Tuning a minibinder against a DUF6176 family protein

The starting design was a 74-residue helical minibinder, set against a DUF6176 family protein from an unclassified Halobaculum. Its pose was computed, and whether a mutation strengthened, weakened or maintained binding was likewise decided by calculation, not measurement.

Target sequence: MADVVSTRERVEPGCEDRLREWMAEVKRRESEAMETLAHEGMVAEAAFLDEQPEATYLMYYMEAEDLDEVYEAFRSSPYEIDREHAAVVDEVLADDQPDEQPELLCHAVNGGAVDERDGGFSPGGVESDGAGSDGVESSGAESRESEDGADDE

Starting binder: SERELLLAIERVLSFARNRERLEGRFRALLERHGEAALRIAREIEAFPGYRRFFPRSRPRRIVEFGEEWLRENR

The predicted pose of the binder on its target:
């Protein structure tokens, strides 16, 4: 059974563009970024910038088989991009945050649809130019289920 | 083992919904493991990147809670 969490943390005023630039940089370094996700065992991750009248928030969605193992892999990561990521989130997120965390109410996975998705960054995600397709468009590789790391419990 | 305790603390930080649950679950680890739980909580708080996974207040909260608990129970 997968671990699924969401976070919502207020961005330090004035750091919004720093955060946008960092996410664009991560996308430009897709090959390295995807290696780190594979290394840590993250199944899917999304980041949102939620601009509200009172403040701007950075929201994450994270899905992994074992999120505490993801944390440890990130903490001990040999990848430079992960150290840079750690420094950025430390810089751009405001100090005072509530203790409360979003409650997961429902998580559904459509197995047929997932098998049809390409790996990598979404074309409509954190893009700086909007013109390119970053990933390999091959339906054959992503439409076949791979038995790697089956979660047999 | 120390690794199992580390992973347990990280699960508390990720999945406790509120302060009461966060402190209650961490107290159970303190009761079983004592100062080792507090030491590990401090190591988690010291890693700047934890903010990717947990609100800033959470590691700080359990460290403060643990320091107070140990003063009262030692």
């Amino acid at each position: 059974m997968a671990d699924v969490v969401s976070t919502r943390e207020r961005v330090e005023p004035g750091c919004e563009d720093r955060l946008r630039e960092w996410m664009a940089e991560v996308k430009r370094r897709e090959s390295e970024a995807m290696e780190t996700l594979a290394h840590e065992g993250m199944v899917a991750e999304a980041a949102f910038l939620d601009e509200q009248p009172e403040a701007t928030y950075l929201m994450y969605y994270m899905e992994a088989e074992d999120l505490d193992e993801v944390y440890e892999a990130f903490r001990s990561s040999p990848y430079e991009i992960d150290r840079e990521h750690a420094a950025v989130v430390d810089e751009v997120l405001a100090d005072d945050q509530p203790d409360e965390q979003p409650e997961l109410l429902c998580h559904a996975v459509n197995g047929g649809a997932v098998d049809e998705r390409d790996g990598g960054f979404s074309p409509g995600g954190v893009e700086s130019d909007g013109a390119g397709s970053d990933g390999v468009e091959s339906s054959g590789a992503e439409s076949r289920e791979s038995e790697d790391g089956a979660d047999d419990e | 083992s120390e690794r199992e305790l580390l992973l347990a603390i990280e699960r508390v930080l990720s999945f406790a919904r509120n302060r009461e649950r966060l402190e209650g679950r961490f107290r159970a680890l303190l009761e079983r493991h004592g100062e080792a739980a507090l030491r590990i909580a401090r190591e988690i708080e010291a890693f700047p990147g934890y903010r990717r996974f947990f609100p800033r207040s959470r590691p700080r909260r359990i460290v403060e809670f643990g320091e107070e608990w140990l003063r009262e129970n030692r």

The binder's first helix lay along the target helix carrying Asp68, Tyr71 and Glu72. The loop between its third and fourth helices reached across the target's strands and neighboring helices, and its fourth helix met the acidic target loop around Asp99. Each candidate was made from the best binder so far, the baseline, and compared with it.

The first candidate had glutamine in place of Phe54 and serine in place of Arg60. It would seem that the pair left predicted affinity far lower. Phe54 had rested against the target's Tyr71, while Arg60 only grazed the target's Asp95. The variant could not be placed reliably, but trading an aromatic ring for a polar amide is a plausible cause.

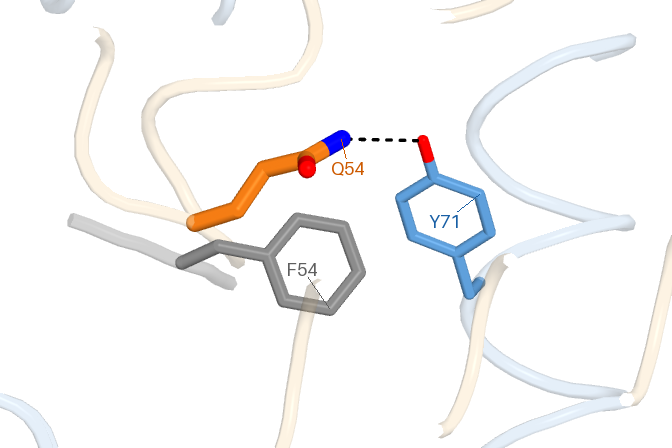
Glutamine in place of Phe54 beside the target's Tyr71, with the old side chain gray, the new one orange and target residues blue. Throughout, dashed lines are the polar contacts of just the one model drawn; the text counts only contacts that most of the models share.

For phenylalanine in place of Tyr50 and isoleucine in place of Phe54, the model pointed to impaired binding. Both original rings had leaned on the target's Tyr71. One mutation removed a hydroxyl and the other a flat aromatic face, and with no dependable pose, neither could be singled out.

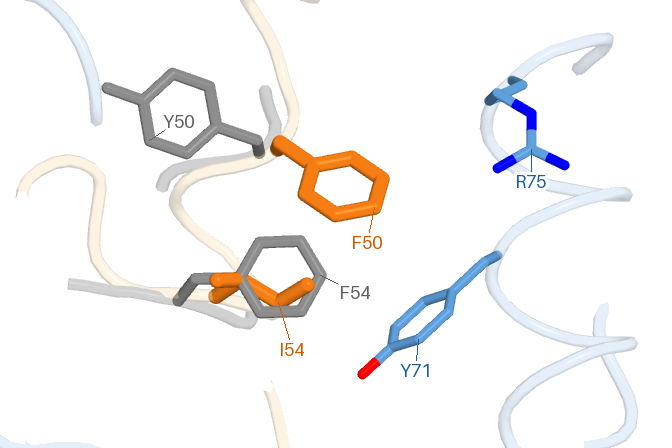
Phenylalanine in place of Tyr50 and isoleucine in place of Phe54, with the target's Tyr71 and Arg75.

A variant with aspartate in place of Leu7 and asparagine in place of Glu43 might well bind less tightly than the baseline, according to the prediction. Leu7 had touched the target's Asp68, and Glu43 had formed a salt bridge with the target's Arg75. The new pose was uncertain, though a carboxylate at position 7 would probably be repelled by its acidic neighbors.

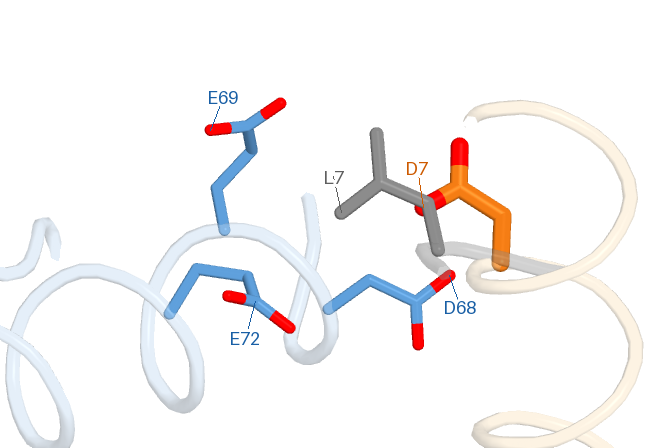
Aspartate in place of Leu7, near the target's Asp68, Glu69 and Glu72.

Next came tryptophan in place of Phe15 and lysine in place of Arg17, and the computed call was no real difference. The larger ring kept contact with the target's Asp3 and Val5 and added Leu67. Lysine retained the backbone hydrogen bond to the target's Gln101 but lost the salt bridge to Glu103. Gain and loss may have canceled, and the baseline stayed.

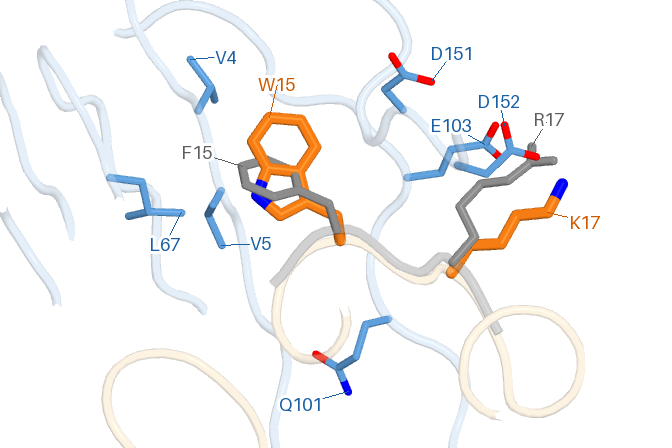
Tryptophan in place of Phe15 and lysine in place of Arg17, with target residues including Val5, Leu67, Gln101 and Glu103.

Isoleucine in place of Phe53, with arginine in place of Ser57, was predicted to be unfavorable for binding. Phe53 had nestled among the target's Met62, Val70, Tyr71 and Phe74, while Ser57 hydrogen-bonded to the target's Asp99 and the backbone of Gln97 and Pro98. No trustworthy pose emerged. Isoleucine may have underfilled the hydrophobic pocket, or arginine may have crowded the loop.

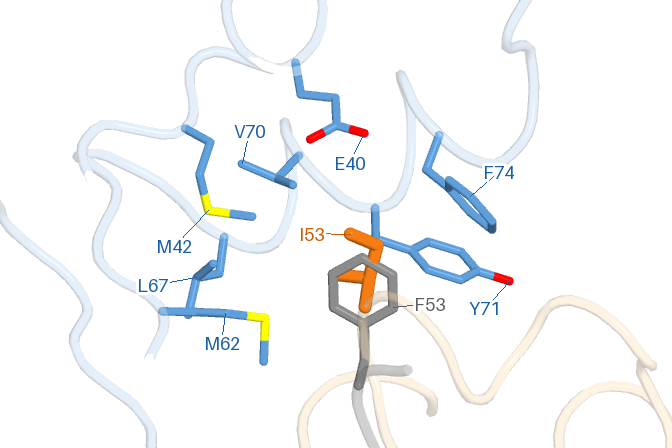
Isoleucine in place of Phe53, among target residues including Met62, Val70, Tyr71 and Phe74.

Introducing tryptophan in place of Ile44 and valine in place of Arg51 gave looser modelled binding. Ile44 had just brushed the target's Tyr71, and tryptophan found no lasting contact. Arg51 had paired with the target's Asp90 and hydrogen-bonded to the backbone of Asp90, Leu93 and Ala94. Valine kept contact with the target's Val89 and Leu93 and reached Glu9, but could not supply those polar bonds, which may explain the decline.

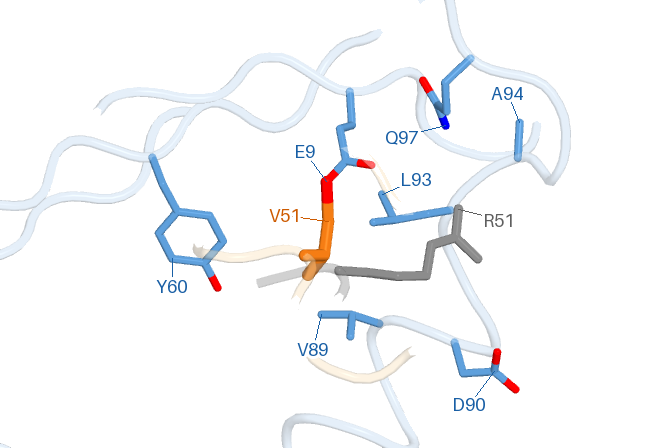
Valine in place of Arg51, with target residues including Glu9, Val89, Asp90 and Leu93.

Glutamate in place of both Leu6 and Arg52 appeared to leave predicted affinity lower. Leu6 had sat against the target's Glu72, and Arg52 had formed salt bridges with the target's Glu40 and Glu45. The variant's position was unresolved, but each mutation would put negative charge beside negative charge.

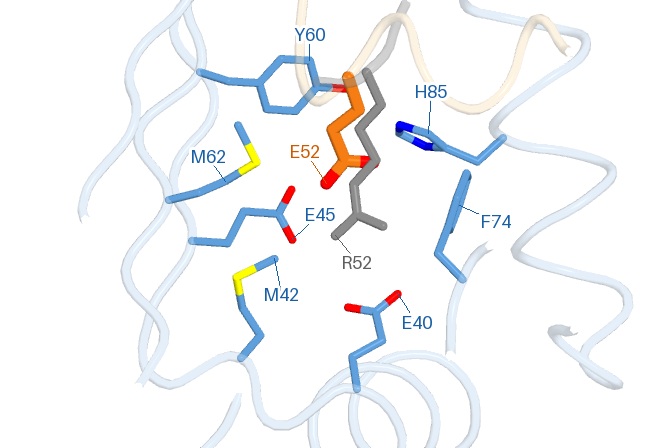
Glutamate in place of Arg52, with target residues including Glu40, Glu45, Tyr60 and His85.

With phenylalanine in place of Leu6 and leucine in place of Phe47, the model indicated weakened binding. Phe47 had lain against the target's Phe74, Arg75 and Ala86, a surface that leucine might cover less well. Extra bulk beside the target's Glu72 could also have mattered, and there was no reliable pose to settle it.

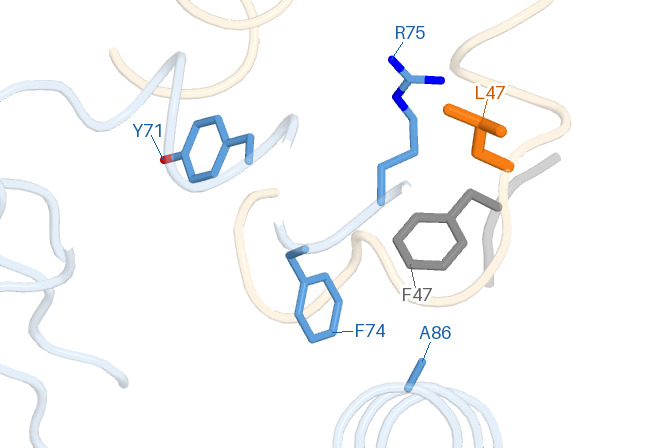
Leucine in place of Phe47, with the target's Tyr71, Phe74, Arg75 and Ala86.

The variant with glutamate in place of Leu6 and, again, leucine in place of Phe47 was expected to bind much less tightly than the baseline. It too lacked a dependable pose. Because it differed from the previous candidate only at position 6, glutamate seemed to suit that spot less than phenylalanine did, perhaps through repulsion from the target's Glu72.

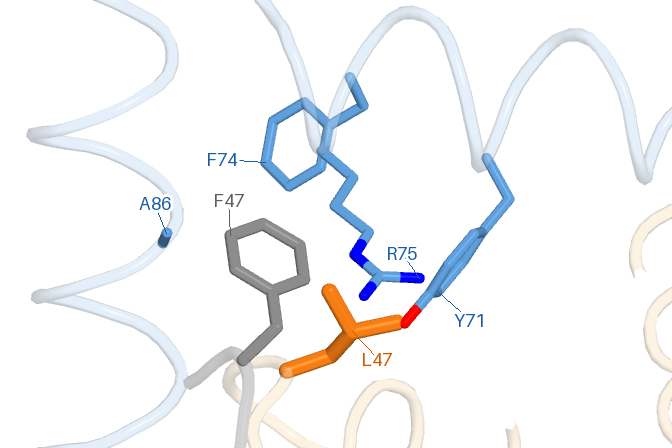
Leucine in place of Phe47, laid onto the earlier design's pose, with the target's Tyr71, Phe74, Arg75 and Ala86.

For methionine in place of Pro55 and valine in place of Arg58, the computed call was worse. Pro55 had only skimmed the target, while Arg58 touched the target's Gln101 and hydrogen-bonded to the backbone of Asp99. The pose became uncertain. Removing proline may have loosened the binder's loop, and valine has no side-chain hydrogen-bond donor.

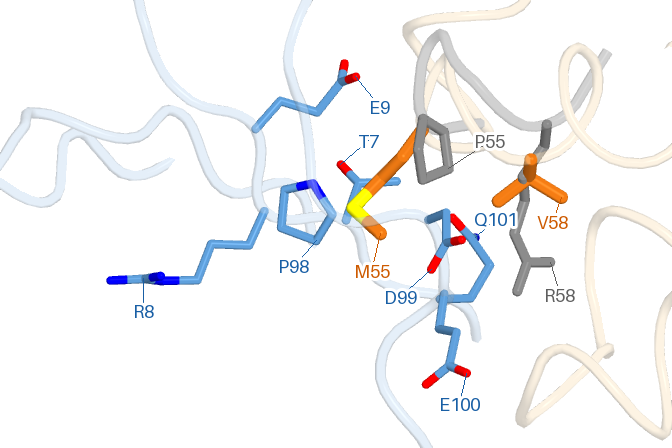
Methionine in place of Pro55 and valine in place of Arg58, with target residues including Glu9, Asp99 and Gln101.

Lysine in place of Leu6, with valine in place of Tyr50, was modelled as unfavorable for binding. The original residues had met the target's Glu72 and Tyr71, respectively, and the variant could not be positioned with confidence. Lysine might complement Glu72, but the target's Arg75 was also near, and valine gave up an aromatic ring.

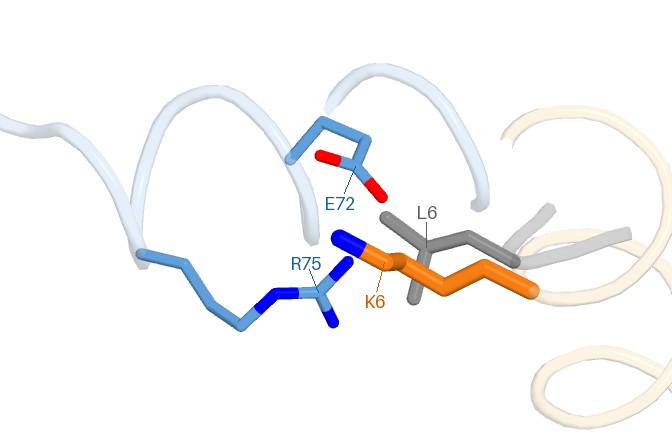
Lysine in place of Leu6, near the target's Glu72 and Arg75.

Introducing aspartate in place of Glu43 and tyrosine in place of Phe54 gave tighter predicted binding. The shorter acid lost the salt bridge to the target's Arg75, and the tyrosine shifted from the target's Tyr71 to glancing contact with Thr7, Glu9 and Gln101. Neither change explained the gain. It may have come from the binder's first helix, where Leu7 now reached the target's Tyr71 and Glu10 no longer sat close to the like charge of the target's Glu72. Both mutations were carried into the new baseline.

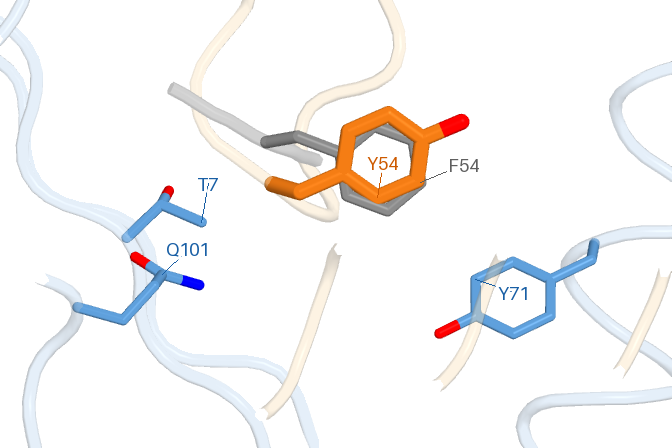
Tyrosine in place of Phe54, with the target's Thr7, Tyr71 and Gln101.

Leucine in place of Glu23 and glutamate in place of Ala28 seemed to leave predicted affinity higher. Both lay in the binder's second helix, with no sustained target contact before or after, so any effect was presumably indirect. Elsewhere, Tyr54 settled against the target's Tyr71, Pro55 against the target's Glu9, and Arg61 hydrogen-bonded to the target's backbone at Gln97, though Ser14 lost its bond to the target's Gln101. This candidate became the baseline.

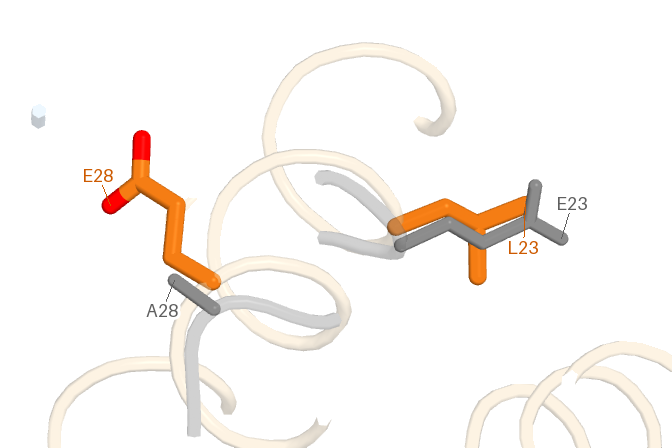
Leucine in place of Glu23 and glutamate in place of Ala28, with no target residue close enough to be drawn.

For isoleucine in place of Leu6 and arginine in place of Phe15, the model reported severely impaired binding. Leu6 had by now been resting on the target's Arg75, which isoleucine hardly reached. Phe15 had covered the target's Val5 and Leu67. Arginine kept Val5 and made salt bridges with the target's Asp3 and Asp68, but let go of Leu67. The new ion pairs apparently could not offset the lost packing.

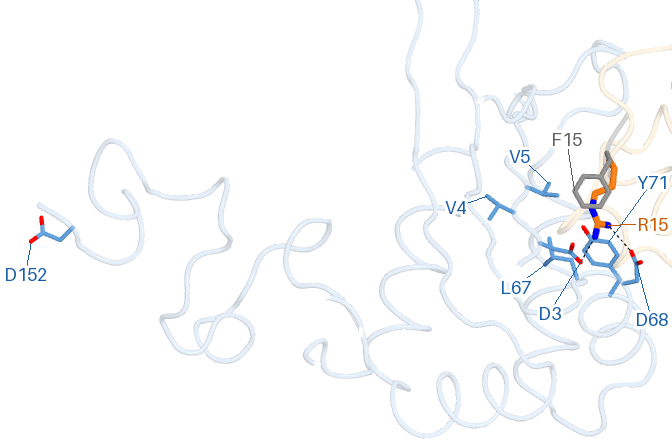
Arginine in place of Phe15, with target residues including Asp3, Val5, Leu67 and Asp68.

A variant with glutamate in place of Leu7 and asparagine in place of Arg60 was predicted to bind far less tightly than the baseline. Leu7 had fitted against the target's Asp68, Tyr71 and Glu72, and Arg60 had formed a salt bridge with the target's Asp96. No convincing pose remained. As with aspartate earlier, an acid at position 7 probably faced repulsion, and neutral asparagine could not replace the ion pair.

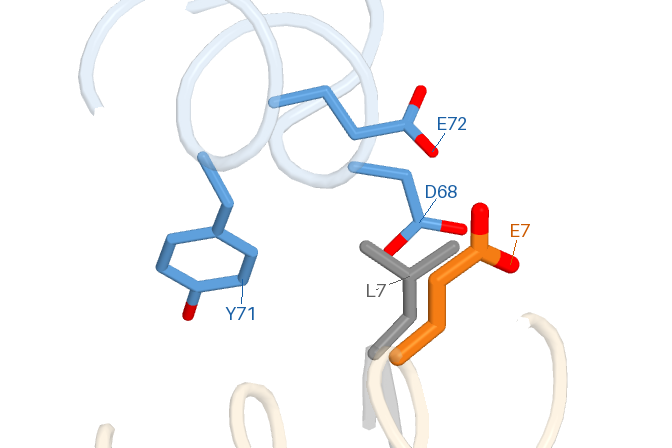
Glutamate in place of Leu7, laid onto the earlier design's pose, with the target's Asp68, Tyr71 and Glu72.

On arginine in place of Phe15 together with leucine in place of Phe53, the computed call was far worse. Arginine paired with the target's Asp3 but abandoned Val5 and Leu67, while the binder's Arg11 lost its salt bridges to the target's Asp3 and Asp66. Leucine held the target's Met62 and Tyr71 but exchanged Val70 and Phe74 for Val5 and Leu67. Both hydrophobic sites may need a ring to fill them.

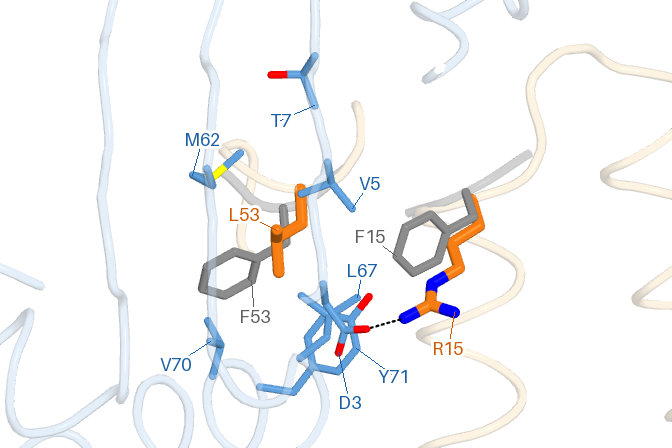
Leucine in place of Phe53 and arginine in place of Phe15, with target residues including Asp3, Val5, Met62, Leu67 and Tyr71.

Threonine in place of Glu10, with leucine in place of Arg21, came out unfavorable for predicted binding. Position 21 had no persistent target contact either way. Threonine still touched the target's Tyr71 and gained a hydrogen bond to Asp68, but gave up glutamate's salt bridge with Arg75 and its backbone hydrogen bond to Tyr71. The binder's Leu7 and Ser14 also lost hold of that tyrosine, suggesting a less well seated helix.

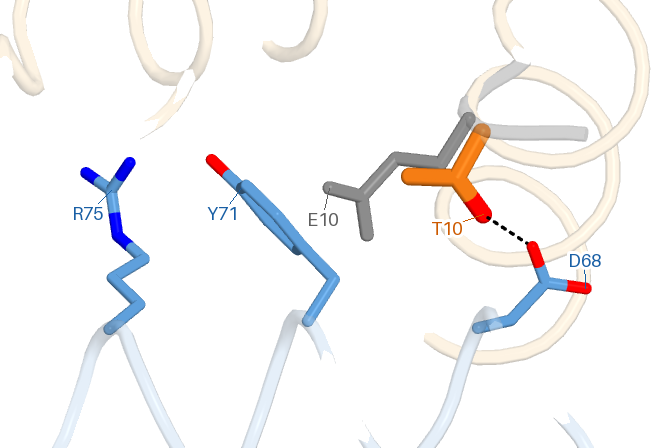
Threonine in place of Glu10, with the target's Asp68, Tyr71 and Arg75.

Introducing isoleucine in place of Leu7 and lysine in place of Arg11 gave much looser modelled binding. Isoleucine kept the target's Asp68 but lost Tyr71 and Glu72. Arg11 had bridged the target's Asp3, Asp66 and Asp68, whereas lysine reached only Asp68, and the binder's Tyr50 lost contacts too. Leucine's shape and arginine's broad guanidinium group may both have mattered.

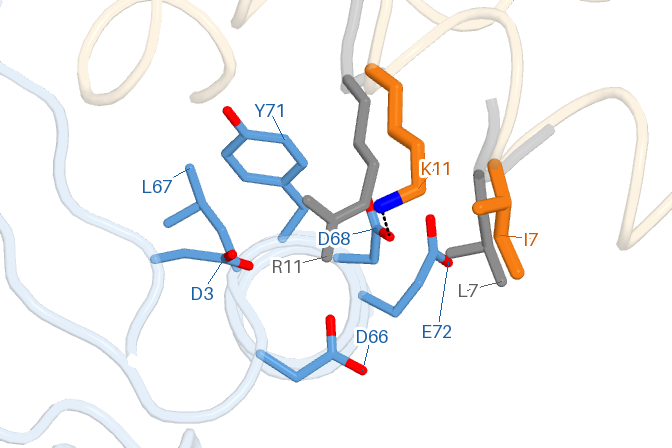
Isoleucine in place of Leu7 and lysine in place of Arg11, with target residues including Asp3, Asp66, Asp68 and Tyr71.

The best design overall therefore carried leucine in place of Glu23, glutamate in place of Ala28, aspartate in place of Glu43 and tyrosine in place of Phe54. It had a confidently modelled interface and was predicted to bind far better than the starting design.

Final binder: SERELLLAIERVLSFARNRERLLGRFRELLERHGEAALRIARDIEAFPGYRRFYPRSRPRRIVEFGEEWLRENR

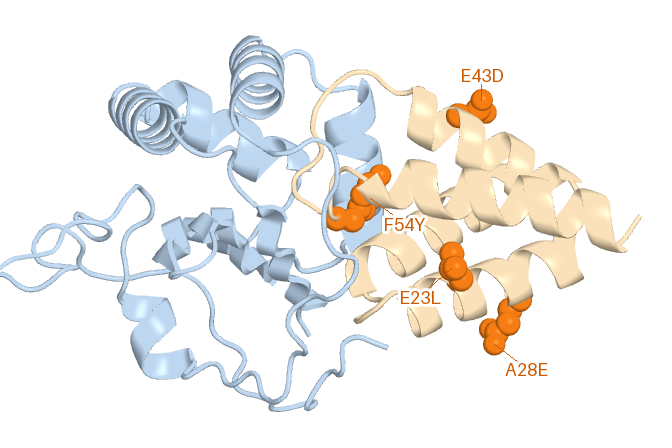
The final complex, with the target pale blue, the binder pale orange and the side chains that differ from the start as orange spheres.

Since the mutations came in pairs, the lessons for single positions are inferences. The predictions favored aromatic rings on the target's hydrophobic patches: the binder's Phe53 among Met62, Val70, Tyr71 and Phe74, its Phe47 on Phe74 and Arg75, its Tyr54 on Tyr71, and its Phe15, or perhaps tryptophan, on Val5 and Leu67. They also favored keeping the binder's Leu6, Leu7, Tyr50 and Pro55.

Around that core, they favored arginines facing the target's acids: the binder's Arg11 at Asp3, Asp66 and Asp68, its Arg52 at Glu40 and Glu45, and its Arg56, Arg58, Arg60 and Arg61 along the stretch from Asp90 to Asp99. The binder's Glu10 supplied a matching negative charge for the target's Arg75. The modelled outcomes argued against acids at binder positions 6, 7 and 52, against shrinking the aromatic rings, and against trading hydrophobic packing for extra salt bridges.